The binder covers a mixed surface on a BON domain-containing protein from Hyphomicrobiales: a helix bearing charged and aromatic side chains, the loop and strand that follow it, and a tryptophan-rich N-terminal tail. Every structure here is a prediction, and each binding outcome is computed from those models rather than measured.

Target sequence: MAWWIPGSRDVINGIAVTPPEQDAPILVEEAVRLALEKDPLVDAAQVRVGVRRRVVRLTGWTKTEAIRAAAEADAWFVFSVDDVINEIEVGS

Starting design, a helical minibinder of 93 residues: SLPRARAVKKLLFKSGNALERLSERTGVPFDIYGFLMMVKYAESDKAYRELVSMLEEAINILRNIVAESKSKEIKEIYAEFISLVNKAKKLLQ

Backbone model:
Amino acid sequence: MAWWIPGSRDVINGIAVTPPEQDAPILVEEAVRLALEKDPLVDAAQVRVGVRRRVVRLTGWTKTEAIRAAAEADAWFVFSVDDVINEIEVGS
Amino acid sequence: SLPRARAVKKLLFKSGNALERLSERTGVPFDIYGFLMMVKYAESDKAYRELVSMLEEAINILRNIVAESKSKEIKEIYAEFISLVNKAKKLLQ
């Protein structure tokens, strides 16, 4: 299946607009927190976001692996993120 | 296994990030949002292999453009992209 589509840059929707490559970790942290808060799968109160340079560290707890992965995806959608370190624990 | 699935997903997310940077700098459009949504919801090795296949197609699409580019940055991102895709592919063998 060809996923390359002429004009598909218009379909780069849902990737959050963030300050490009600035040394502003707090702005990246805020963007990631907003993404988590908008995600109905994720209880943002149970996830902590740390940012150093352009590396996002996620900690906390989620009920399922699917929710943990959703939280990580939300961080990856933030533009100018170089890496996401997912240390969220899954419940039991 | 869960540790392997997590490693594959991280590599797929990271590959999508690299591809987005390549798309922006080369002007070749890719449906990055669609790709990342597929990674977000993927739950099987079959799905992961299909996503790797999509990335391999992107490698092929970009090959000549990158080879002809004078940009060291484009060449470096492309090499990293290939490395990430190969690592994901290896984990799925």

Round 1. In the presence of L19D, predicted binding appears greatly diminished. Binder Leu19, on helix 1, rests against target Trp3, while the aspartate variant has no reliable pose. A charge is probably a poor substitute for nonpolar contact with that ring. The starting design remains the current lead.

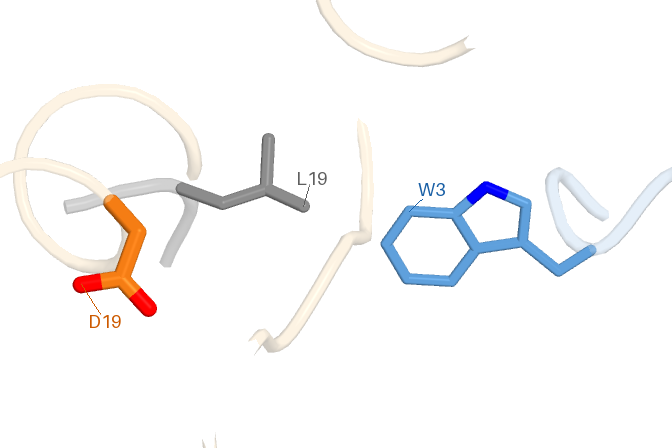
L19D beside target Trp3, with the variant overlaid on the earlier pose; the old side chain is gray, the new one orange and the target blue. Dashes in these pictures mark polar contacts in a single prediction; the text counts only contacts that most of the models share.

Round 2 tests R6I. Predicted verdict: a large loss. Binder Arg6 forms a salt bridge with target Glu65 and lies against target Arg68 despite their shared charge. With isoleucine, the binder cannot be placed with confidence, plausibly because the short, uncharged side chain cannot replace that bridge. Arg6 stays.

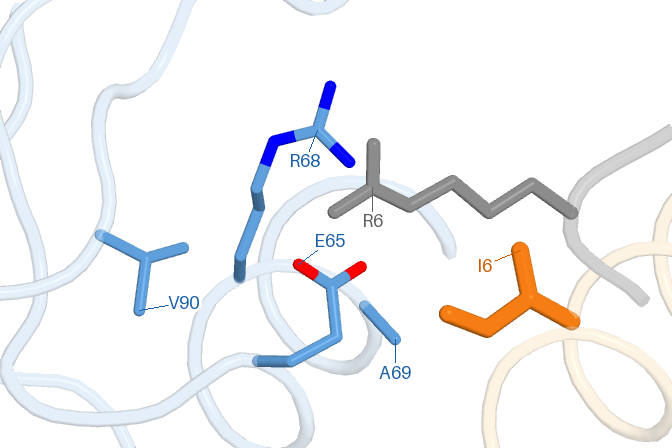
R6I with target Glu65, Arg68, Ala69 and Val90.

Round 3. For binding to the target, F13Y with P29Q is predicted to be beneficial. Binder Tyr13 touches target Ala73 and Trp76, as phenylalanine does. In the binder's loop, Pro29 only grazes target Ile5, whereas Gln29 makes a backbone-to-backbone hydrogen bond with it, a backbone hydrogen bond with target Ser8, and close contact with both. Proline lacks a backbone NH, so replacing it may help the loop pair with the tail.

The pose also shifts: binder Lys14 gains a salt bridge to target Asp83, while binder Lys40 loses its bridges to target Asp39 and Asp74. Both swaps enter the current lead.

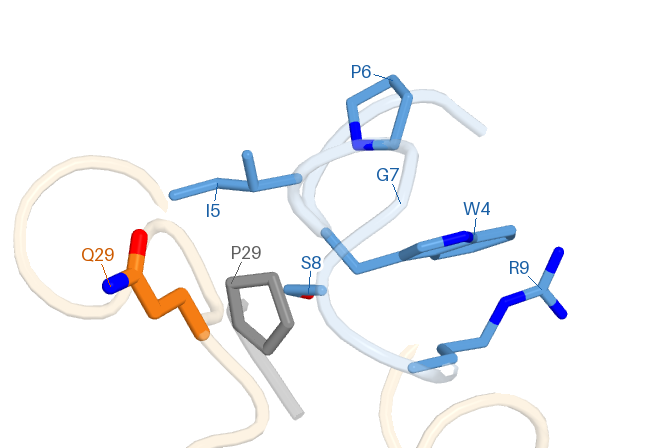
P29Q alongside the target stretch from Trp4 to Arg9.

Round 4. Within the binder, L2R and Y33L together decrease predicted affinity. Leu2 touches target Glu65, but Arg2 finds no lasting partner. Leu33, on helix 2, keeps the tyrosine's contact with target Phe77 and adds Phe79. The binder moves, however, and its Arg6 loses the bridge to target Glu65, which may contribute to the loss. Neither swap is kept.

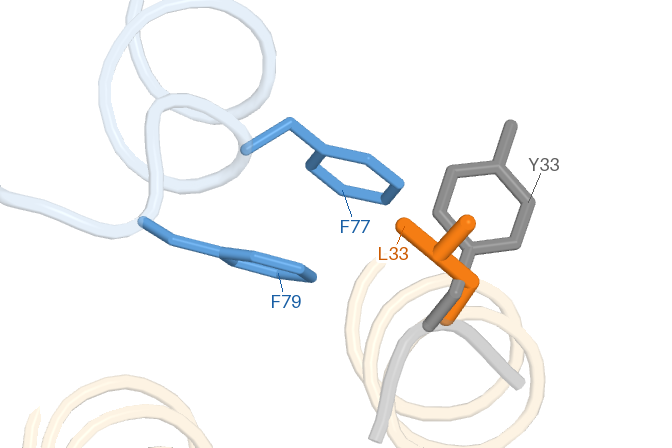
Y33L with target Phe77 and Phe79.

Round 5. With E20Y, R21K and I61L present, modelled binding appears enhanced. Binder Tyr20 replaces an acid with an aromatic ring against target Phe79, likely a better match. Lys21 forms a salt bridge to target Asp82 that Arg21 lacks, though it also approaches the target's positive Arg54. On helix 3, Leu61 retains contact with target Trp4 and gives up Arg9. All three are carried forward, their separate contributions unknown.

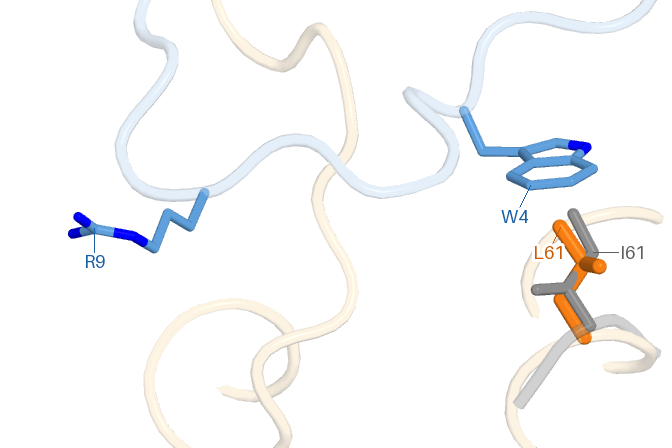
I61L with target Trp4 and Arg9.

Round 6 tests Y13E, Q29T and A58S. Computed verdict: a large loss. In the current lead, Tyr13 sits against target Ala73 and Trp76, Gln29 pairs with target Ile5, and Ala58 brushes target Trp3. The variant gives no dependable pose to compare. Placing glutamate on a nonpolar patch is a reasonable suspect, but it is not tested alone. The set is dropped.

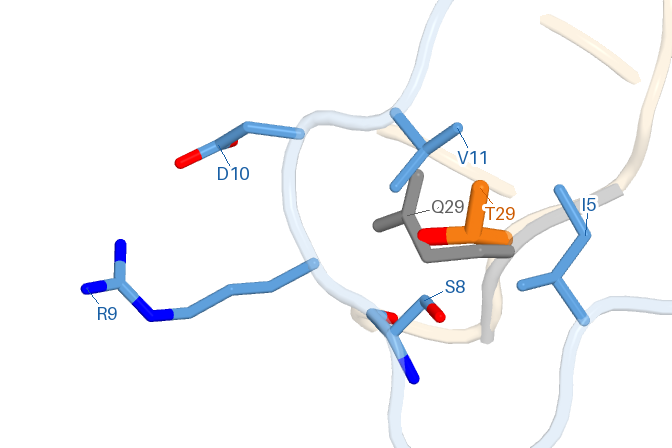
Q29T overlaid on the earlier pose, with target Ile5, Ser8, Arg9, Asp10 and Val11.

Round 7. For predicted binding, M54L is essentially inconsequential. Either residue at this helix 3 position lies against target Trp3 and makes a backbone hydrogen bond to it, suggesting that a similarly sized nonpolar side chain can do methionine's job. The current lead keeps Met54.

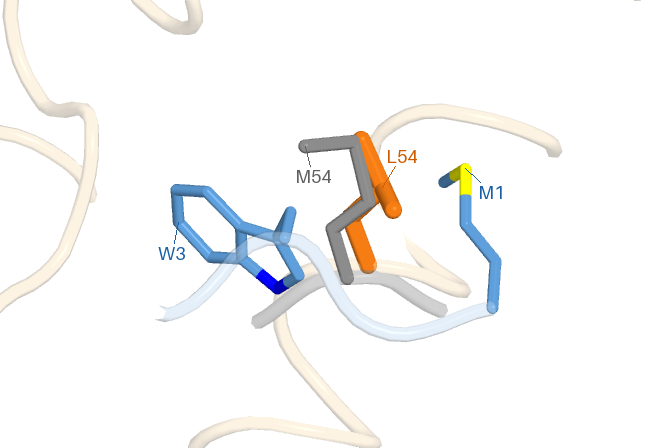
M54L with target Met1 and Trp3.

Round 8. Within the binder, K21N and L36I lower the expected affinity. Asn21 loses the lysine's salt bridge to target Asp82, while Ile36 meets target Phe77 and Phe79 just as leucine does. The pose shifts, and binder Lys10 loses its hydrogen bond to the backbone of target Val84. The missing charge may be responsible, although isoleucine's different branching could also matter. Both swaps are discarded.

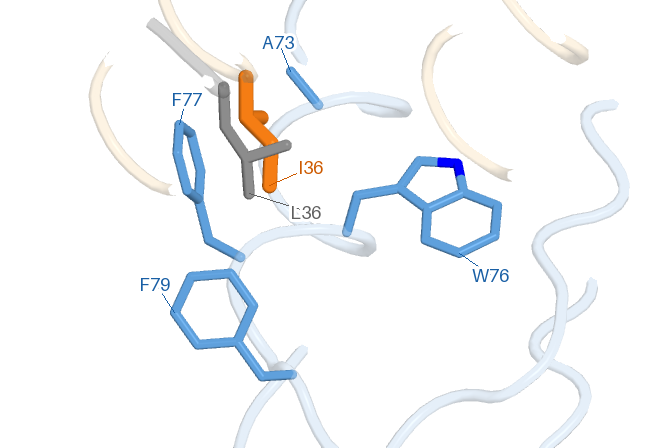
L36I with target Ala73, Trp76, Phe77 and Phe79.

Round 9. In the presence of Y13F, predicted binding appears enhanced. Binder Phe13 keeps target Ala73 and Trp76 and adds Glu72, and binder Lys40 regains its bridge to target Asp39. Only a hydroxyl is removed, so this largely nonpolar site seems to prefer a plain ring. That also suggests the gain in round 3 comes from P29Q. Phe13 returns to the current lead.

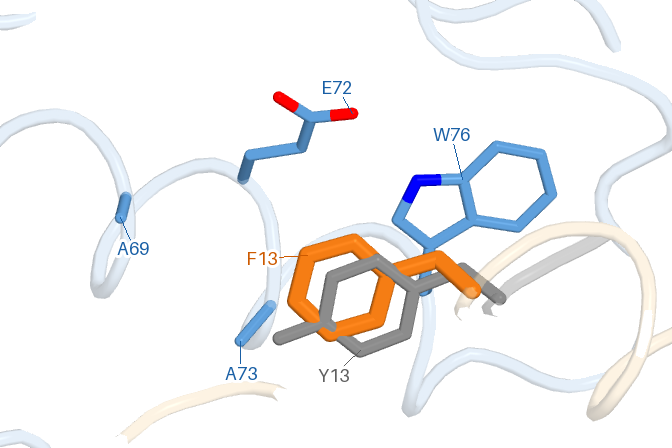
Y13F with target Ala69, Glu72, Ala73 and Trp76.

Round 10 tests K9R, L19K and K21E. Predicted verdict: a large loss. No convincing complex emerges. Binder Lys9 only skims target Ala69, but the other swaps disturb firmer contacts: L19K puts a charge where leucine meets target Trp3, echoing round 1, and K21E turns the partner of target Asp82 into another acid. Either could account for the drop, and the current lead is unchanged.

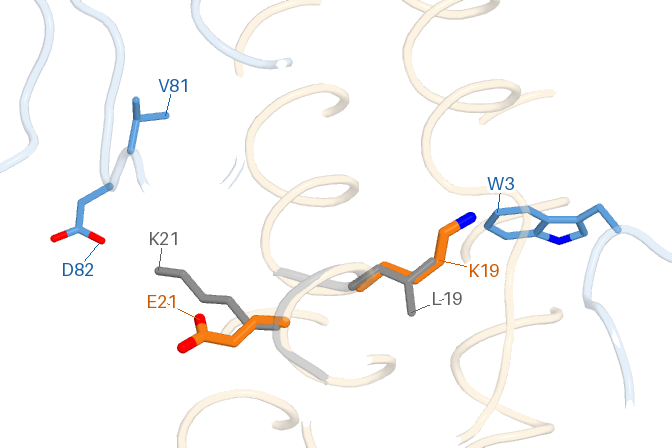
K21E and L19K overlaid on the earlier pose, with target Trp3, Val81 and Asp82.

Round 11. For binding to the target, N17K, Q29K and E57Q are computed to be beneficial. Binder Asn17 hydrogen-bonds to the backbone of target Phe79 and Val81, while Lys17 reaches that of Trp76, Val78 and Val81. Its positive tip should suit the carbonyl oxygens exposed where the target helix ends.

Binder Lys29 loses target Ser8 but preserves the backbone pairing with Ile5. Gln57 trades the glutamate's contact with target Trp4 for contact with target Met1 and a hydrogen bond to its backbone. All three join the current lead.

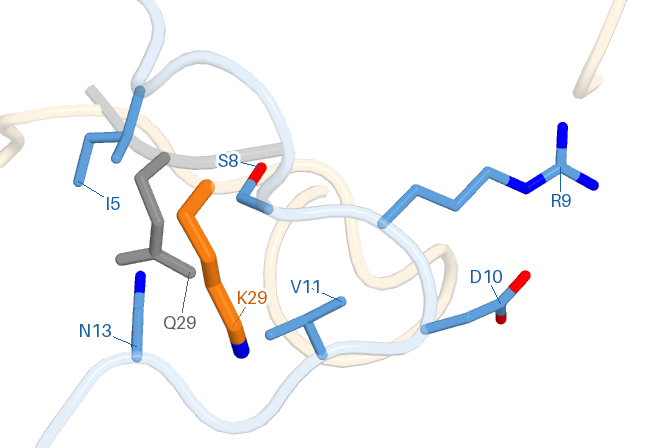
Q29K with target Ile5, Ser8, Arg9, Asp10, Val11 and Asn13.

Round 12. Within the binder, R6Q, G27Y and Q57W sharply decrease predicted affinity. Gln6 reduces the salt bridge with target Glu65 to a hydrogen bond. Gly27 lies just within reach of target Ser8 and Asp10, but Tyr27 makes no consistent contact. Trp57 touches target Met1 and Ala2 without the glutamine's hydrogen bond. The pose shifts and binder Lys29 separates from target Ile5, so the hold on both helix and tail seems to suffer. None is kept.

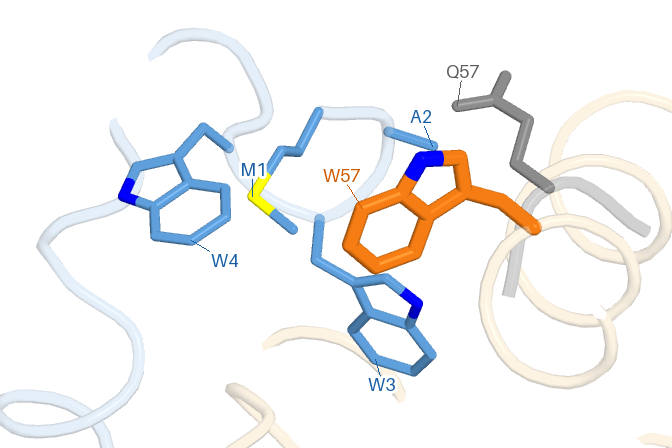
Q57W with target Met1, Ala2, Trp3 and Trp4.

Round 13. With F13W, K17F and G27D present, modelled binding appears greatly diminished. The binder's placement is too uncertain to read new contacts. Its Phe17 side chain cannot donate lysine's hydrogen bonds, Trp13 may crowd target Ala73 and Trp76, and Asp27 could repel target Asp10. These possibilities cannot be separated, and the current lead stands.

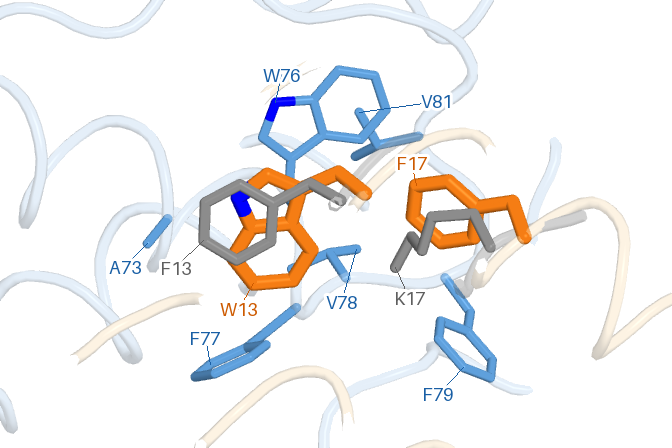
K17F and F13W with target Ala73, Trp76, Phe77, Val78, Phe79 and Val81.

Round 14 tests K17A. Computed verdict: loss. Binder Ala17 still touches target Trp76, but the hydrogen bonds to the target backbone disappear, and contacts regained elsewhere do not compensate. This single swap supports a real contribution from lysine's reach and hydrogen bonding in the models. Lys17 stays.

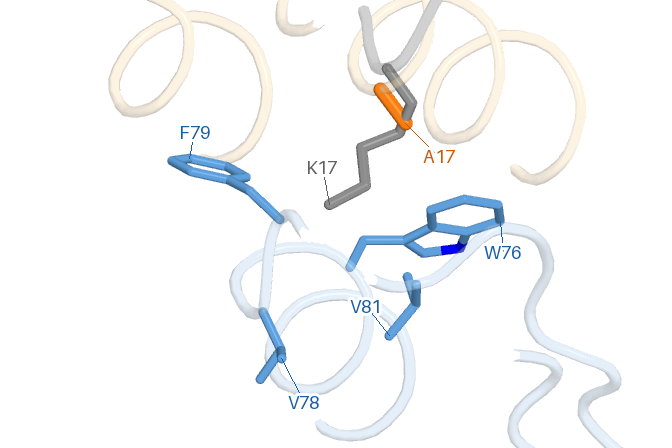
K17A with target Trp76, Val78, Phe79 and Val81.

Round 15. For predicted binding, F30K, F35Y and M54F are harmful. Binder Phe30, Phe35 and Met54 all gather around target Trp3, yet none of their replacements holds a target contact. In the shifted pose, binder Leu19 also leaves Trp3, and binder Lys29 leaves target Ile5. Added polarity and bulk probably spoil the pocket that receives the tail. The swaps are dropped.

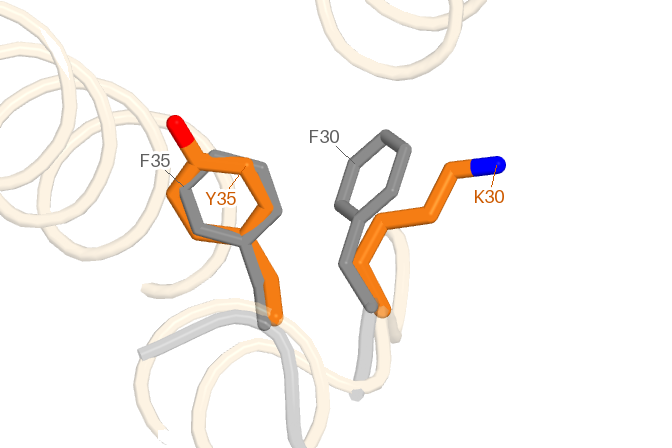
F30K and F35Y, with the old binder overlaid on the new pose and no target residue near enough to draw.

Round 16. Within the binder, F13Y, K40I and M54F greatly decrease expected affinity. In the current lead, Phe13 meets target Ala73 and Trp76, Lys40 lies along target Ala73 and Phe77, and Met54 touches target Met1 and Trp3. The variant yields no trustworthy pose, so its contacts cannot explain the drop. Round 9 argues against Tyr13, but K40I and M54F are never tested alone. None is adopted.

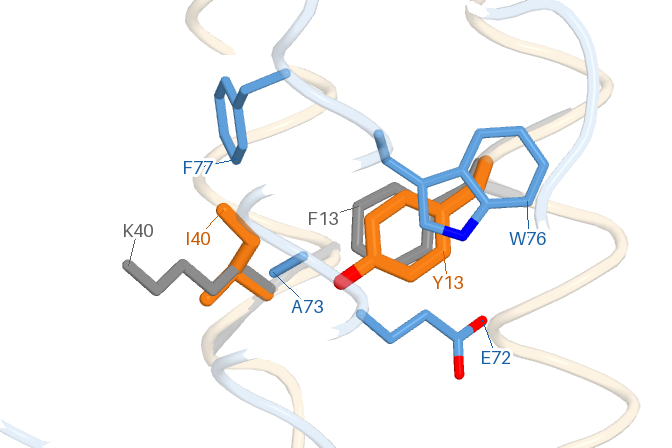
K40I and F13Y overlaid on the earlier pose, with target Glu72, Ala73, Trp76 and Phe77.

The best design overall comes from round 11 and differs from the start by N17K, E20Y, R21K, P29K, E57Q and I61L. It is predicted to bind far better than the starting design, with a confidently modelled interface.

Final sequence: SLPRARAVKKLLFKSGKALYKLSERTGVKFDIYGFLMMVKYAESDKAYRELVSMLEQAINLLRNIVAESKSKEIKEIYAEFISLVNKAKKLLQ

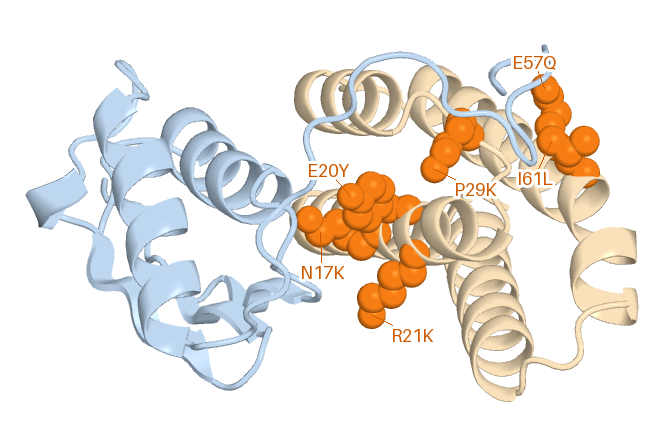
The final complex, with the target pale blue, the binder pale orange and side chains that differ from the start as orange spheres.

The predictions favor a binder that meets this target's aromatic residues with nonpolar side chains. Binder Leu19, Phe30, Phe35, Met54 and Leu55 surround target Trp3, with leucine serving about equally at position 54, and Leu61 meets target Trp4. At binder position 13, phenylalanine is preferred to tyrosine against target Ala73 and Trp76. Binder Tyr33, Leu36, Met37 and Lys40 cover target Phe77, and Tyr20 meets target Phe79, though their individual importance is untested.

The models also favor long, positive side chains along helix 1: Arg6 for target Glu65, Lys10 and Lys14 for target Asp83, Lys21 for target Asp82, and Lys17 for the backbone at the end of the target helix. Binder position 29 appears to need a backbone able to pair with target Ile5, which both glutamine and lysine provide. The clearest things to avoid are an acid at binder position 19 and short nonpolar replacements for Arg6 or Lys17. Combined swaps also caution, less directly, against lysine at 19, losing the positive charge at 21, proline at 29, and added polarity or bulk around target Trp3.